Mutating a minibinder against a Nudix hydrolase domain-containing protein

The target was a Nudix hydrolase domain-containing protein from the Parcubacteria group.

Target sequence: MMKIQRRKANFVPFRRTRGGVEVYLSQRSKIAKQFPDMWSFWGGGIEEGESPEQAMRREVKEELVYEFPLCTFFGIYYDTAPNEKHIFYAEVGDDFENEIEIKEGQGGKFFSRREIAGLLNLVPGDELALNDLFALLEGR

Starting binder sequence: MIEYDLTVENNDDPDDEYTFELPVDQLLRLAERKGVDTSDEDNQIDFIEAETKRYYKAMGKNVTVTAEKLDDDDDDD

The predicted pose of the binder on its target:
């Protein structure tokens, strides 16, 4: 059977600390159908009639109860599910974790680049996008 | 752009099989970061199959993956 790429929209909040850039990831439910208990991007499927940004903002509102004024499109990444993942990022302030309400999964956490490199339960297929994003953000 | 056909066969469910085209430039950058010599096509195939198998194993599926590089025959034009 020929399978077509599923379109996804993903979001990566990030912050700058004295130790460097950190990204905020979601830990999936232990009973999730796919990738249980693993760390992944925020976001989900792009619905018919939505742009990737519209889907990302809808999913972020559902998952984090959060609206941000600006986001930046990072790029499109492919995995072997197969998904076509449209990835956005935005810098968040010191109050971010107090401003959100996590409605899905087990919660969120900020990760440094080093912590990502040692993370055994990162969803496969997200590693390269995260590496590229850290390279971009750290080069600024 | 480098593309492959990937056929993914679920070893535990013969009806769960499909083929898709995948641009692999990103996967090959990951392979290089991990020390793989991607100038060798057999190394490309091995990495793509292994990484795809790892992906489906994380979803709870035991799969056999066959990767076939697509020939970009535009030079006939």
């Amino acid at each position: 059977m020929m399978k077509i790429q599923r379109r996804k929209a993903n979001f990566v909040p990030f912050r700058r600390t004295r130790g460097g850039v950190e990204v905020y990831l979601s830990q999936r439910s232990k009973i999730a159908k796919q990738f249980p208990d693993m760390w992944s991007f925020w976001g989900g499927g792009i619905e018919e009639g939505e742009s990737p940004e519209q889907a990302m903002r809808r999913e972020v509102k559902e998952e984090l109860v959060y609206e941000f004024p600006l986001c930046t499109f990072f790029g499109i990444y492919y995995d072997t599910a197969p998904n076509e993942k449209h990835i956005f990022y935005a810098e968040v302030g010191d109050d971010f974790e107090n401003e959100i309400e996590i409605k899905e999964g087990q919660g969120g956490k900020f990760f440094s680049r080093r912590e990502i490199a040692g993370l055994l339960n990162l969803v496969p297929g997200d590693e390269l996008a995260l590496n590229d994003l850290f390279a971009l953000l750290e080069g600024r | 752009m480098i593309e492959y056909d990937l056929t993914v066969e679920n070893n535990d469910d013969p009806d769960d099989e499909y083929t898709f085209e995948l641009p692999v430039d990103q996967l090959l950058r990951l392979a290089e970061r991990k020390g793989v010599d991607t100038s060798d096509e057999d190394n490309q195939i091995d990495f793509i199959e292994a990484e795809t198998k790892r992906y489906y194993k994380a979803m709870g599926k035991n799969v056999t993956v066959t990767a076939e590089k697509l020939d970009d025959d535009d030079d006939d034009d």

All structures and binding changes described here were predicted by computer, and none was measured experimentally.

The first step mutated the binder's Tyr18 to Phe, Gln26 to Phe and Tyr55 to Asn, for a predicted loss. Gln26, in the first helix, had hydrogen bonded to the target backbone at Ile76 and Tyr78, which a Phe side chain cannot do. Tyr55, in the second helix, had reached across target Phe35, Asp79, Thr80, Ala81 and Pro124, whereas the smaller Asn only met Pro124 and hydrogen bonded to Thr80. Phe18 lost target Met1. Any of these could have mattered, and the starting sequence remained the working design.

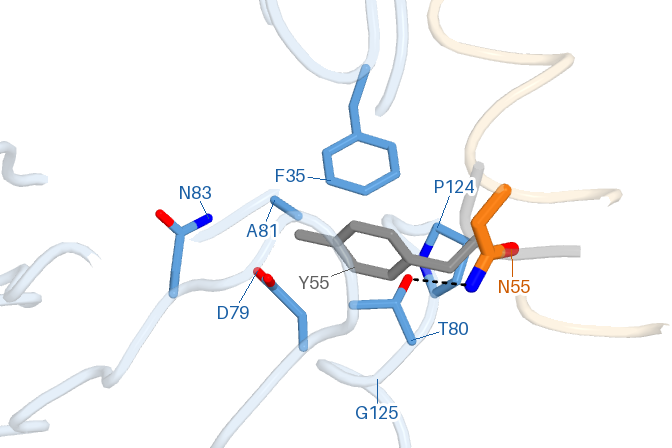
Tyr55 to Asn near target Phe35, Thr80 and Pro124, with the old side chain gray, the new one orange and target residues blue. Dashes in these pictures mark polar contacts in a single prediction; the description keeps to bonds found in a majority of the models.

Phe20 to Leu with Arg33 to Lys scored far below the working design. Phe20, on the second strand, had rested against target Lys3, Thr80 and Pro82, while Arg33, in the first helix, formed a salt bridge with target Asp132. Leu offers no flat ring and Lys has fewer hydrogen bond donors than Arg, but the variant could not be placed reliably, so the cause stayed uncertain.

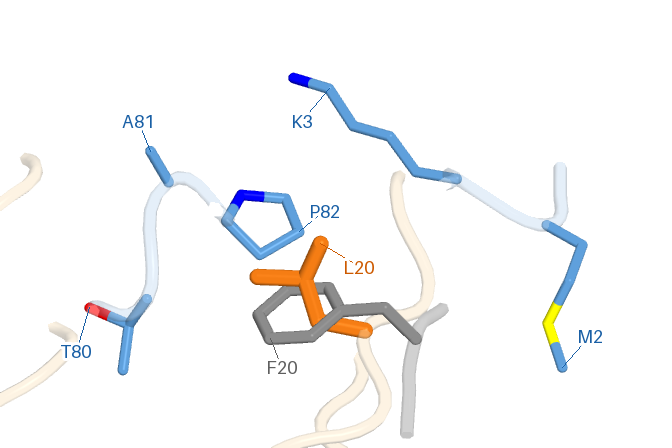
Phe20 to Leu, overlaid on the earlier pose, near target Lys3, Thr80 and Pro82.

Next came Phe20 to Trp, Leu22 to Ser and Ala58 to Leu, which the calculation strongly disfavored. No dependable binding arrangement emerged. Ala58, in the second helix, had sat against target Phe35, Met38 and Pro124, where Leu may have been too bulky. Trp20 also demanded more room, and Ser22 replaced a hydrophobic strand residue that had only grazed the target.

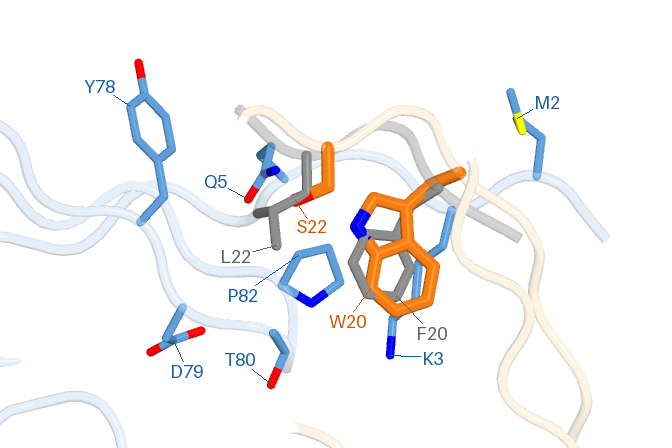
Phe20 to Trp and Leu22 to Ser, overlaid on the earlier pose, near target Lys3, Tyr78, Thr80 and Pro82.

Tyr18 to Trp and Leu22 to Tyr, both on the second strand, were together expected to reduce affinity. Tyr22 lay along target Tyr78, Asp79 and Thr80 and hydrogen bonded to the Tyr78 backbone. However, Trp18 gave up the old contact with target Lys3 and only brushed Met1, and binder Glu21 lost its hydrogen bond to target Gln5. The larger rings may have shifted the strand.

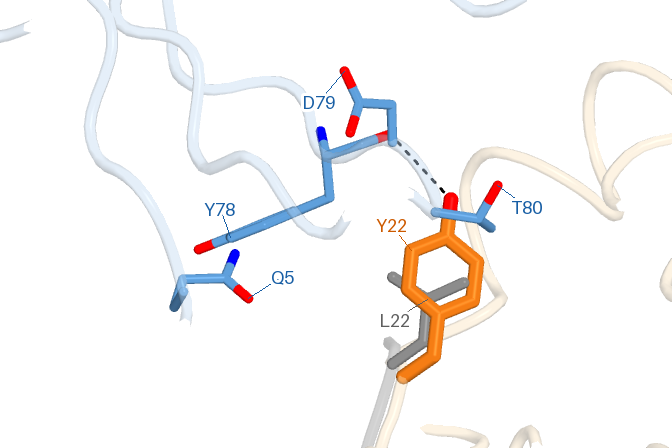
Leu22 to Tyr beside target Gln5, Tyr78, Asp79 and Thr80.

The fifth step, Leu27 to Gln, Leu30 to Ile and Arg54 to Tyr, also gave a predicted loss. In the first helix, Gln27 gained a hydrogen bond to the backbone of target Tyr78, while Ile30 contacted target Leu128 in place of Glu127. Tyr54 met target Pro124 as Arg had. The salt bridge from binder Lys34 to target Glu127 disappeared, so the new hydrogen bond may have come at the expense of the helix's fit.

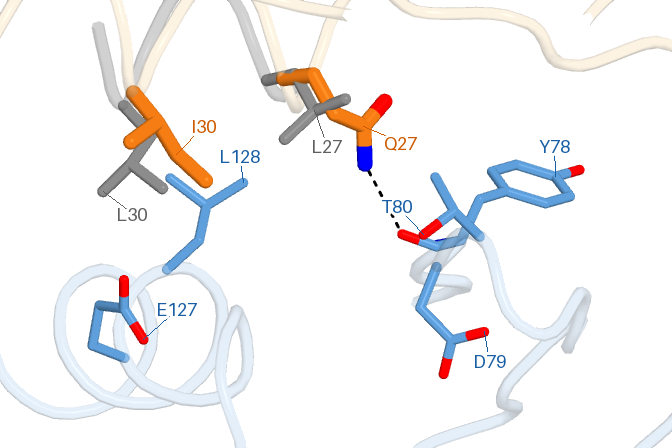
Leu30 to Ile and Leu27 to Gln near target Tyr78, Glu127 and Leu128.

Gln26 to Ala combined with Tyr55 to Glu was expected to hurt badly, and left the binder's position uncertain. Ala cannot make the hydrogen bonds that Gln26 formed with the target backbone. Glu55 would put a negative charge beside target Asp79 and the nonpolar Phe35 and Pro124, a plausible second penalty.

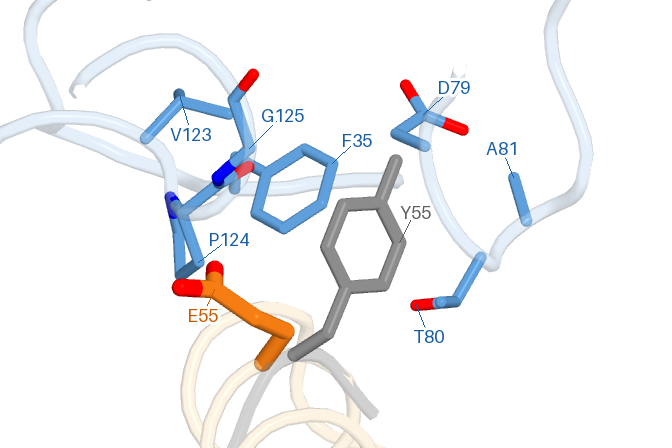
Tyr55 to Glu, overlaid on the earlier pose, near target Phe35, Asp79 and Pro124.

Tyr18 to Phe, Leu22 to Phe and Tyr55 to Arg scored about level with the working design and were not kept. Phe22 settled against target Tyr78, Asp79 and Thr80. Arg55 retained target Thr80 and Pro124, probably through its long carbon chain, but lost Phe35, Asp79 and Ala81. Phe18 again lost target Met1, and binder Lys34 lost its salt bridge. Gains at position 22 may have offset these losses.

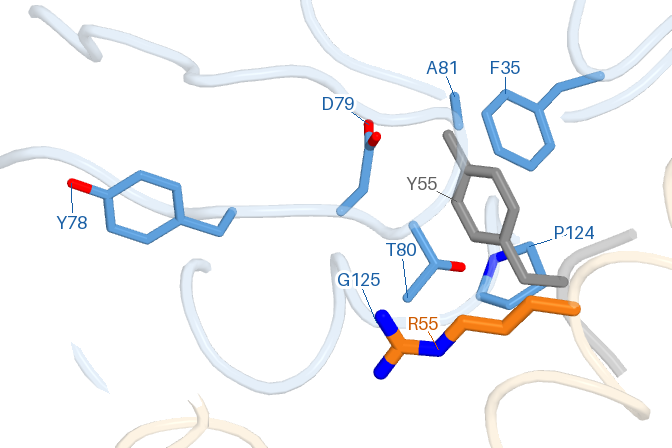
Tyr55 to Arg near target Phe35, Asp79, Thr80 and Pro124.

The eighth step changed Glu51 to Tyr and Ala58 to Gly in the second helix, and the calculation favored it. Glu51 had made no lasting contact, whereas Tyr51 lay against target Thr80 and Pro124 and hydrogen bonded to the Pro124 backbone. Gly58 traded Ala's nonpolar contacts for a backbone-to-backbone hydrogen bond with target Phe35, suggesting that removing the methyl group let the helix approach more closely. Binder Thr52 also gained a hydrogen bond to target Thr80. Neither mutation was tested alone, and both entered the working design.

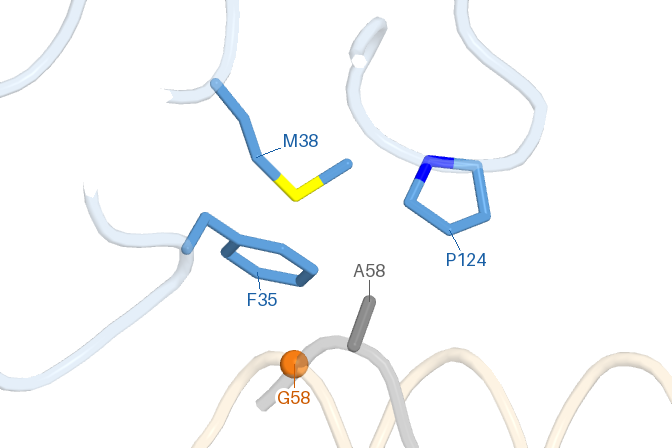
Ala58 to Gly beside target Phe35, Met38 and Pro124.

A large predicted loss followed from Glu17 to Met, Thr52 to Val and Gly58 to Ala. Val resembles Thr in shape but lacks the hydroxyl, so it touched target Thr80 without hydrogen bonding to it. Ala58 regained nonpolar contact with target Phe35 and Pro124 but lost the backbone hydrogen bond. Met17, like Glu before it, hardly reached target Met1. The missing hydrogen bonds were a plausible cause, though their shares could not be separated.

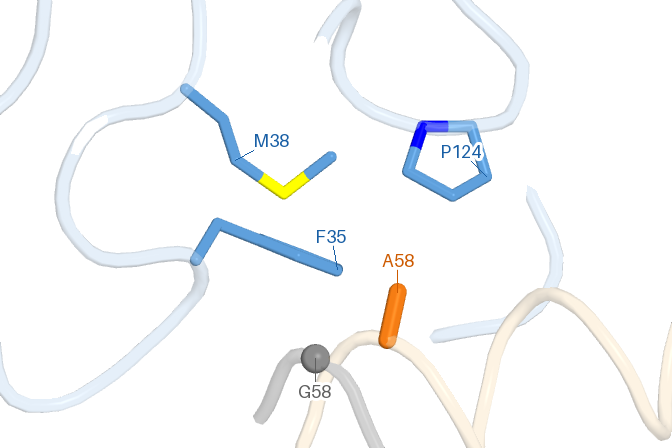
Gly58 to Ala beside target Phe35, Met38 and Pro124.

Pro23 to His, Gln26 to Tyr and Thr52 to Asn scored far below the working design, with no trustworthy model of the complex. Pro23, on the second strand, had leaned on target Tyr78, and His would be larger and leave the backbone less constrained. Tyr26 and Asn52 can both form hydrogen bonds, but their different shapes may not have suited the partners that Gln and Thr had reached.

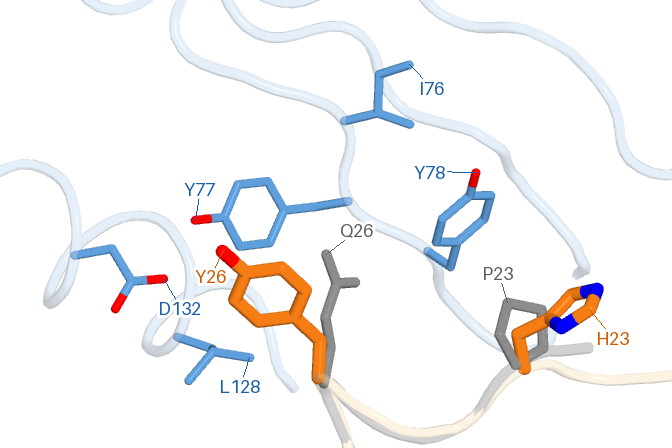
Gln26 to Tyr and Pro23 to His, overlaid on the earlier pose, near target Ile76, Tyr77 and Tyr78.

Leu30 to Phe, Tyr55 to His and Tyr56 to Lys were likewise expected to reduce affinity sharply. Tyr56, in the second helix, had touched target Thr80 and Ala81 and hydrogen bonded to their backbone, a dual role that flexible Lys would struggle to fill. His55 offered less nonpolar surface than Tyr, and Phe30 added bulk near target Glu127. The predicted placement was too doubtful to distinguish these explanations.

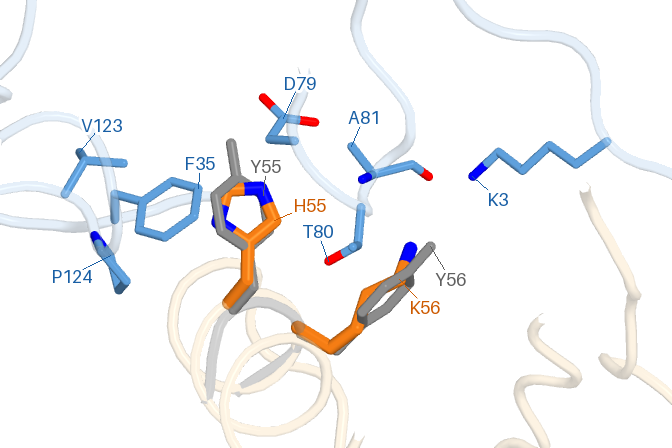
Tyr55 to His and Tyr56 to Lys, overlaid on the earlier pose, near target Phe35, Asp79, Thr80 and Ala81.

The twelfth step introduced Leu6 to Ile, Tyr18 to Leu and Tyr55 to Ile, for a predicted gain. Ile55 gave up the hydrogen bond to target Asp79 and nestled among Phe35, Ala81 and Pro124, a nonpolar patch that plausibly suited it. Binder Tyr51 now touched Asp79, although it lost its hydrogen bond to Pro124. Ile6, on the first strand, and Leu18 only skimmed the target, and binder Thr19 lost its backbone pairing with target Met1 and Lys3. With so much lost, the contacts did not fully explain the gain. All three mutations joined the working design.

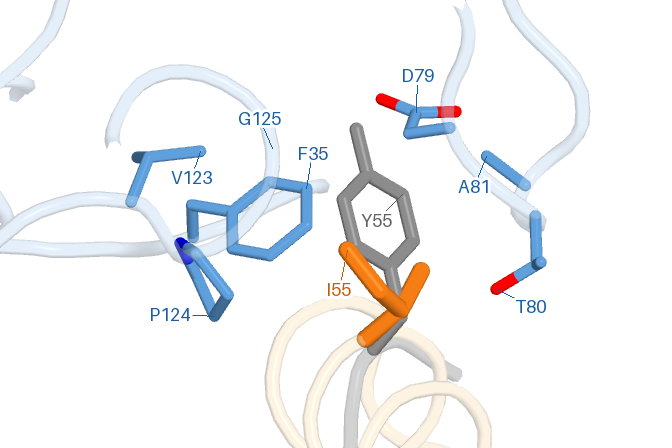
Tyr55 to Ile near target Phe35, Asp79, Ala81 and Pro124.

The calculation strongly disfavored Phe20 to Val paired with Tyr56 to Leu, and could not settle on a placement. Val would have less reach than Phe toward target Thr80 and Pro82. Leu lacks the hydroxyl needed to hydrogen bond to the target backbone at Thr80 and Ala81.

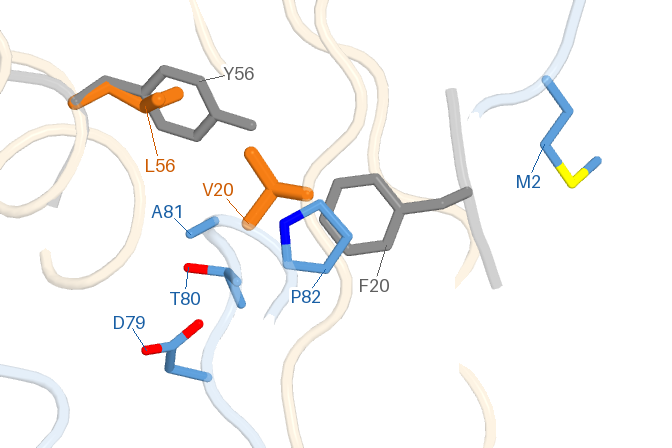
Phe20 to Val and Tyr56 to Leu, overlaid on the earlier pose, near target Thr80, Ala81 and Pro82.

Arg33 to Glu, again with Tyr56 to Leu, produced a large predicted loss and no reliable complex. Arg33 had touched target Asn131 and sat near the like-charged Arg113, so a negative residue could in principle have helped, although target Asp132 was also nearby. Because Leu56 was shared with the previous step, it may have masked any effect of reversing the charge.

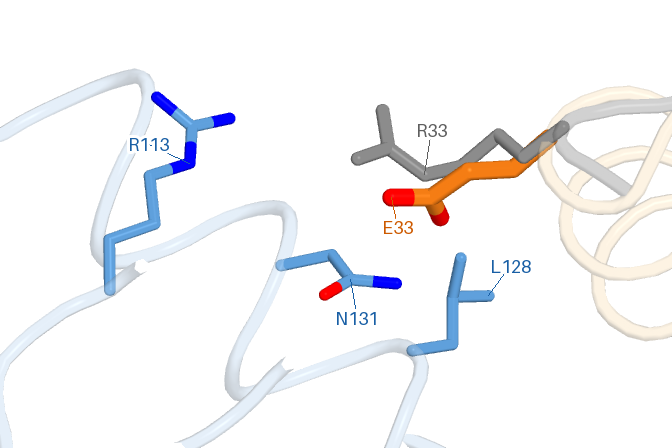
Arg33 to Glu, overlaid on the earlier pose, near target Arg113, Leu128 and Asn131.

Leu18 to Ile with Leu27 to Ala scored below the working design. Both leucines had been at the fringe of the interface, and neither replacement kept a steady contact. Binder Tyr51 lost target Asp79, and binder Tyr56 lost its hydrogen bond to the target Thr80 backbone, despite new contacts from binder Ile6 and Leu22. The leucines may therefore have helped position other residues.

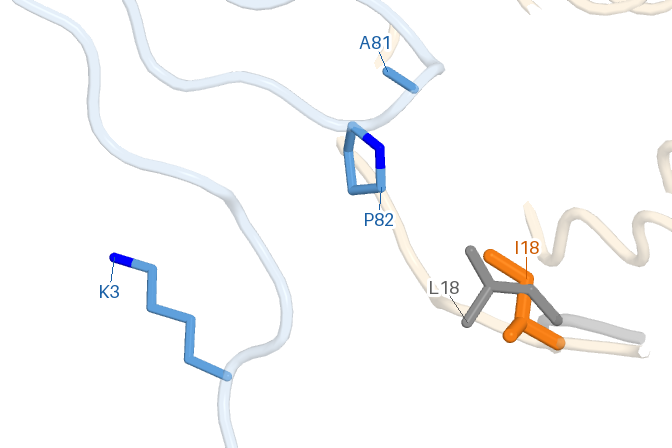
Leu18 to Ile near target Lys3, Ala81 and Pro82.

Glu21 to Gln and Ile55 to Met left predicted binding essentially unchanged and were not adopted. Position 21 went from grazing target Gln5 to having no steady partner. Met55 kept target Phe35 and Pro124 and exchanged Ala81 for Asp79 and Gly125, suggesting that this patch could accommodate more than one hydrophobic shape.

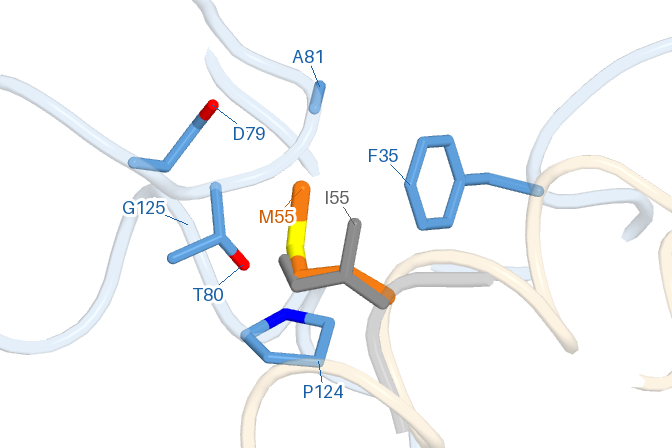
Ile55 to Met near target Phe35, Asp79, Pro124 and Gly125.

The best design came from the twelfth step and carried Leu6 to Ile, Tyr18 to Leu, Glu51 to Tyr, Tyr55 to Ile and Ala58 to Gly. It scored far above the start, with a confidently predicted interface.

Final binder sequence: MIEYDITVENNDDPDDELTFELPVDQLLRLAERKGVDTSDEDNQIDFIEAYTKRIYKGMGKNVTVTAEKLDDDDDDD

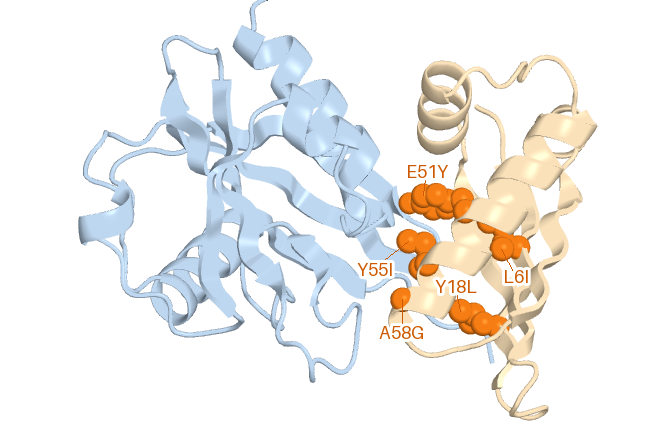
The final complex, with the target pale blue, the binder pale orange and side chains that differ from the start as orange spheres.

The predictions favored a second helix fitted closely to the target's loops at Phe35 and Thr80 to Ala81, and to nearby Pro124. On the binder, that meant an aromatic Tyr51, a hydrophobic Ile or Met at 55, and Gly58 for backbone contact, with the hydroxyls of Thr52 and Tyr56 supplying hydrogen bonds. Elsewhere they favored keeping Phe20 against target Thr80 and Pro82, and Gln26 bonded to the target backbone at Ile76 and Tyr78. Binder Leu30 and Arg33 lay along the target helix, where binder Arg29 and Lys34 paired with the acidic Asp132 and Glu127.

Every variant that replaced binder Phe20, Gln26, Leu27, Leu30, Arg33, Thr52 or Tyr56 was disfavored, as were those with Asn, Glu or His at 55 or Leu at 58. Since mutations always came in groups, these are cautions rather than verdicts on single residues. Overall, the calculations favored filling the nonpolar patch around target Phe35 and Pro124 while preserving the side chains that hydrogen bonded to the target's backbone.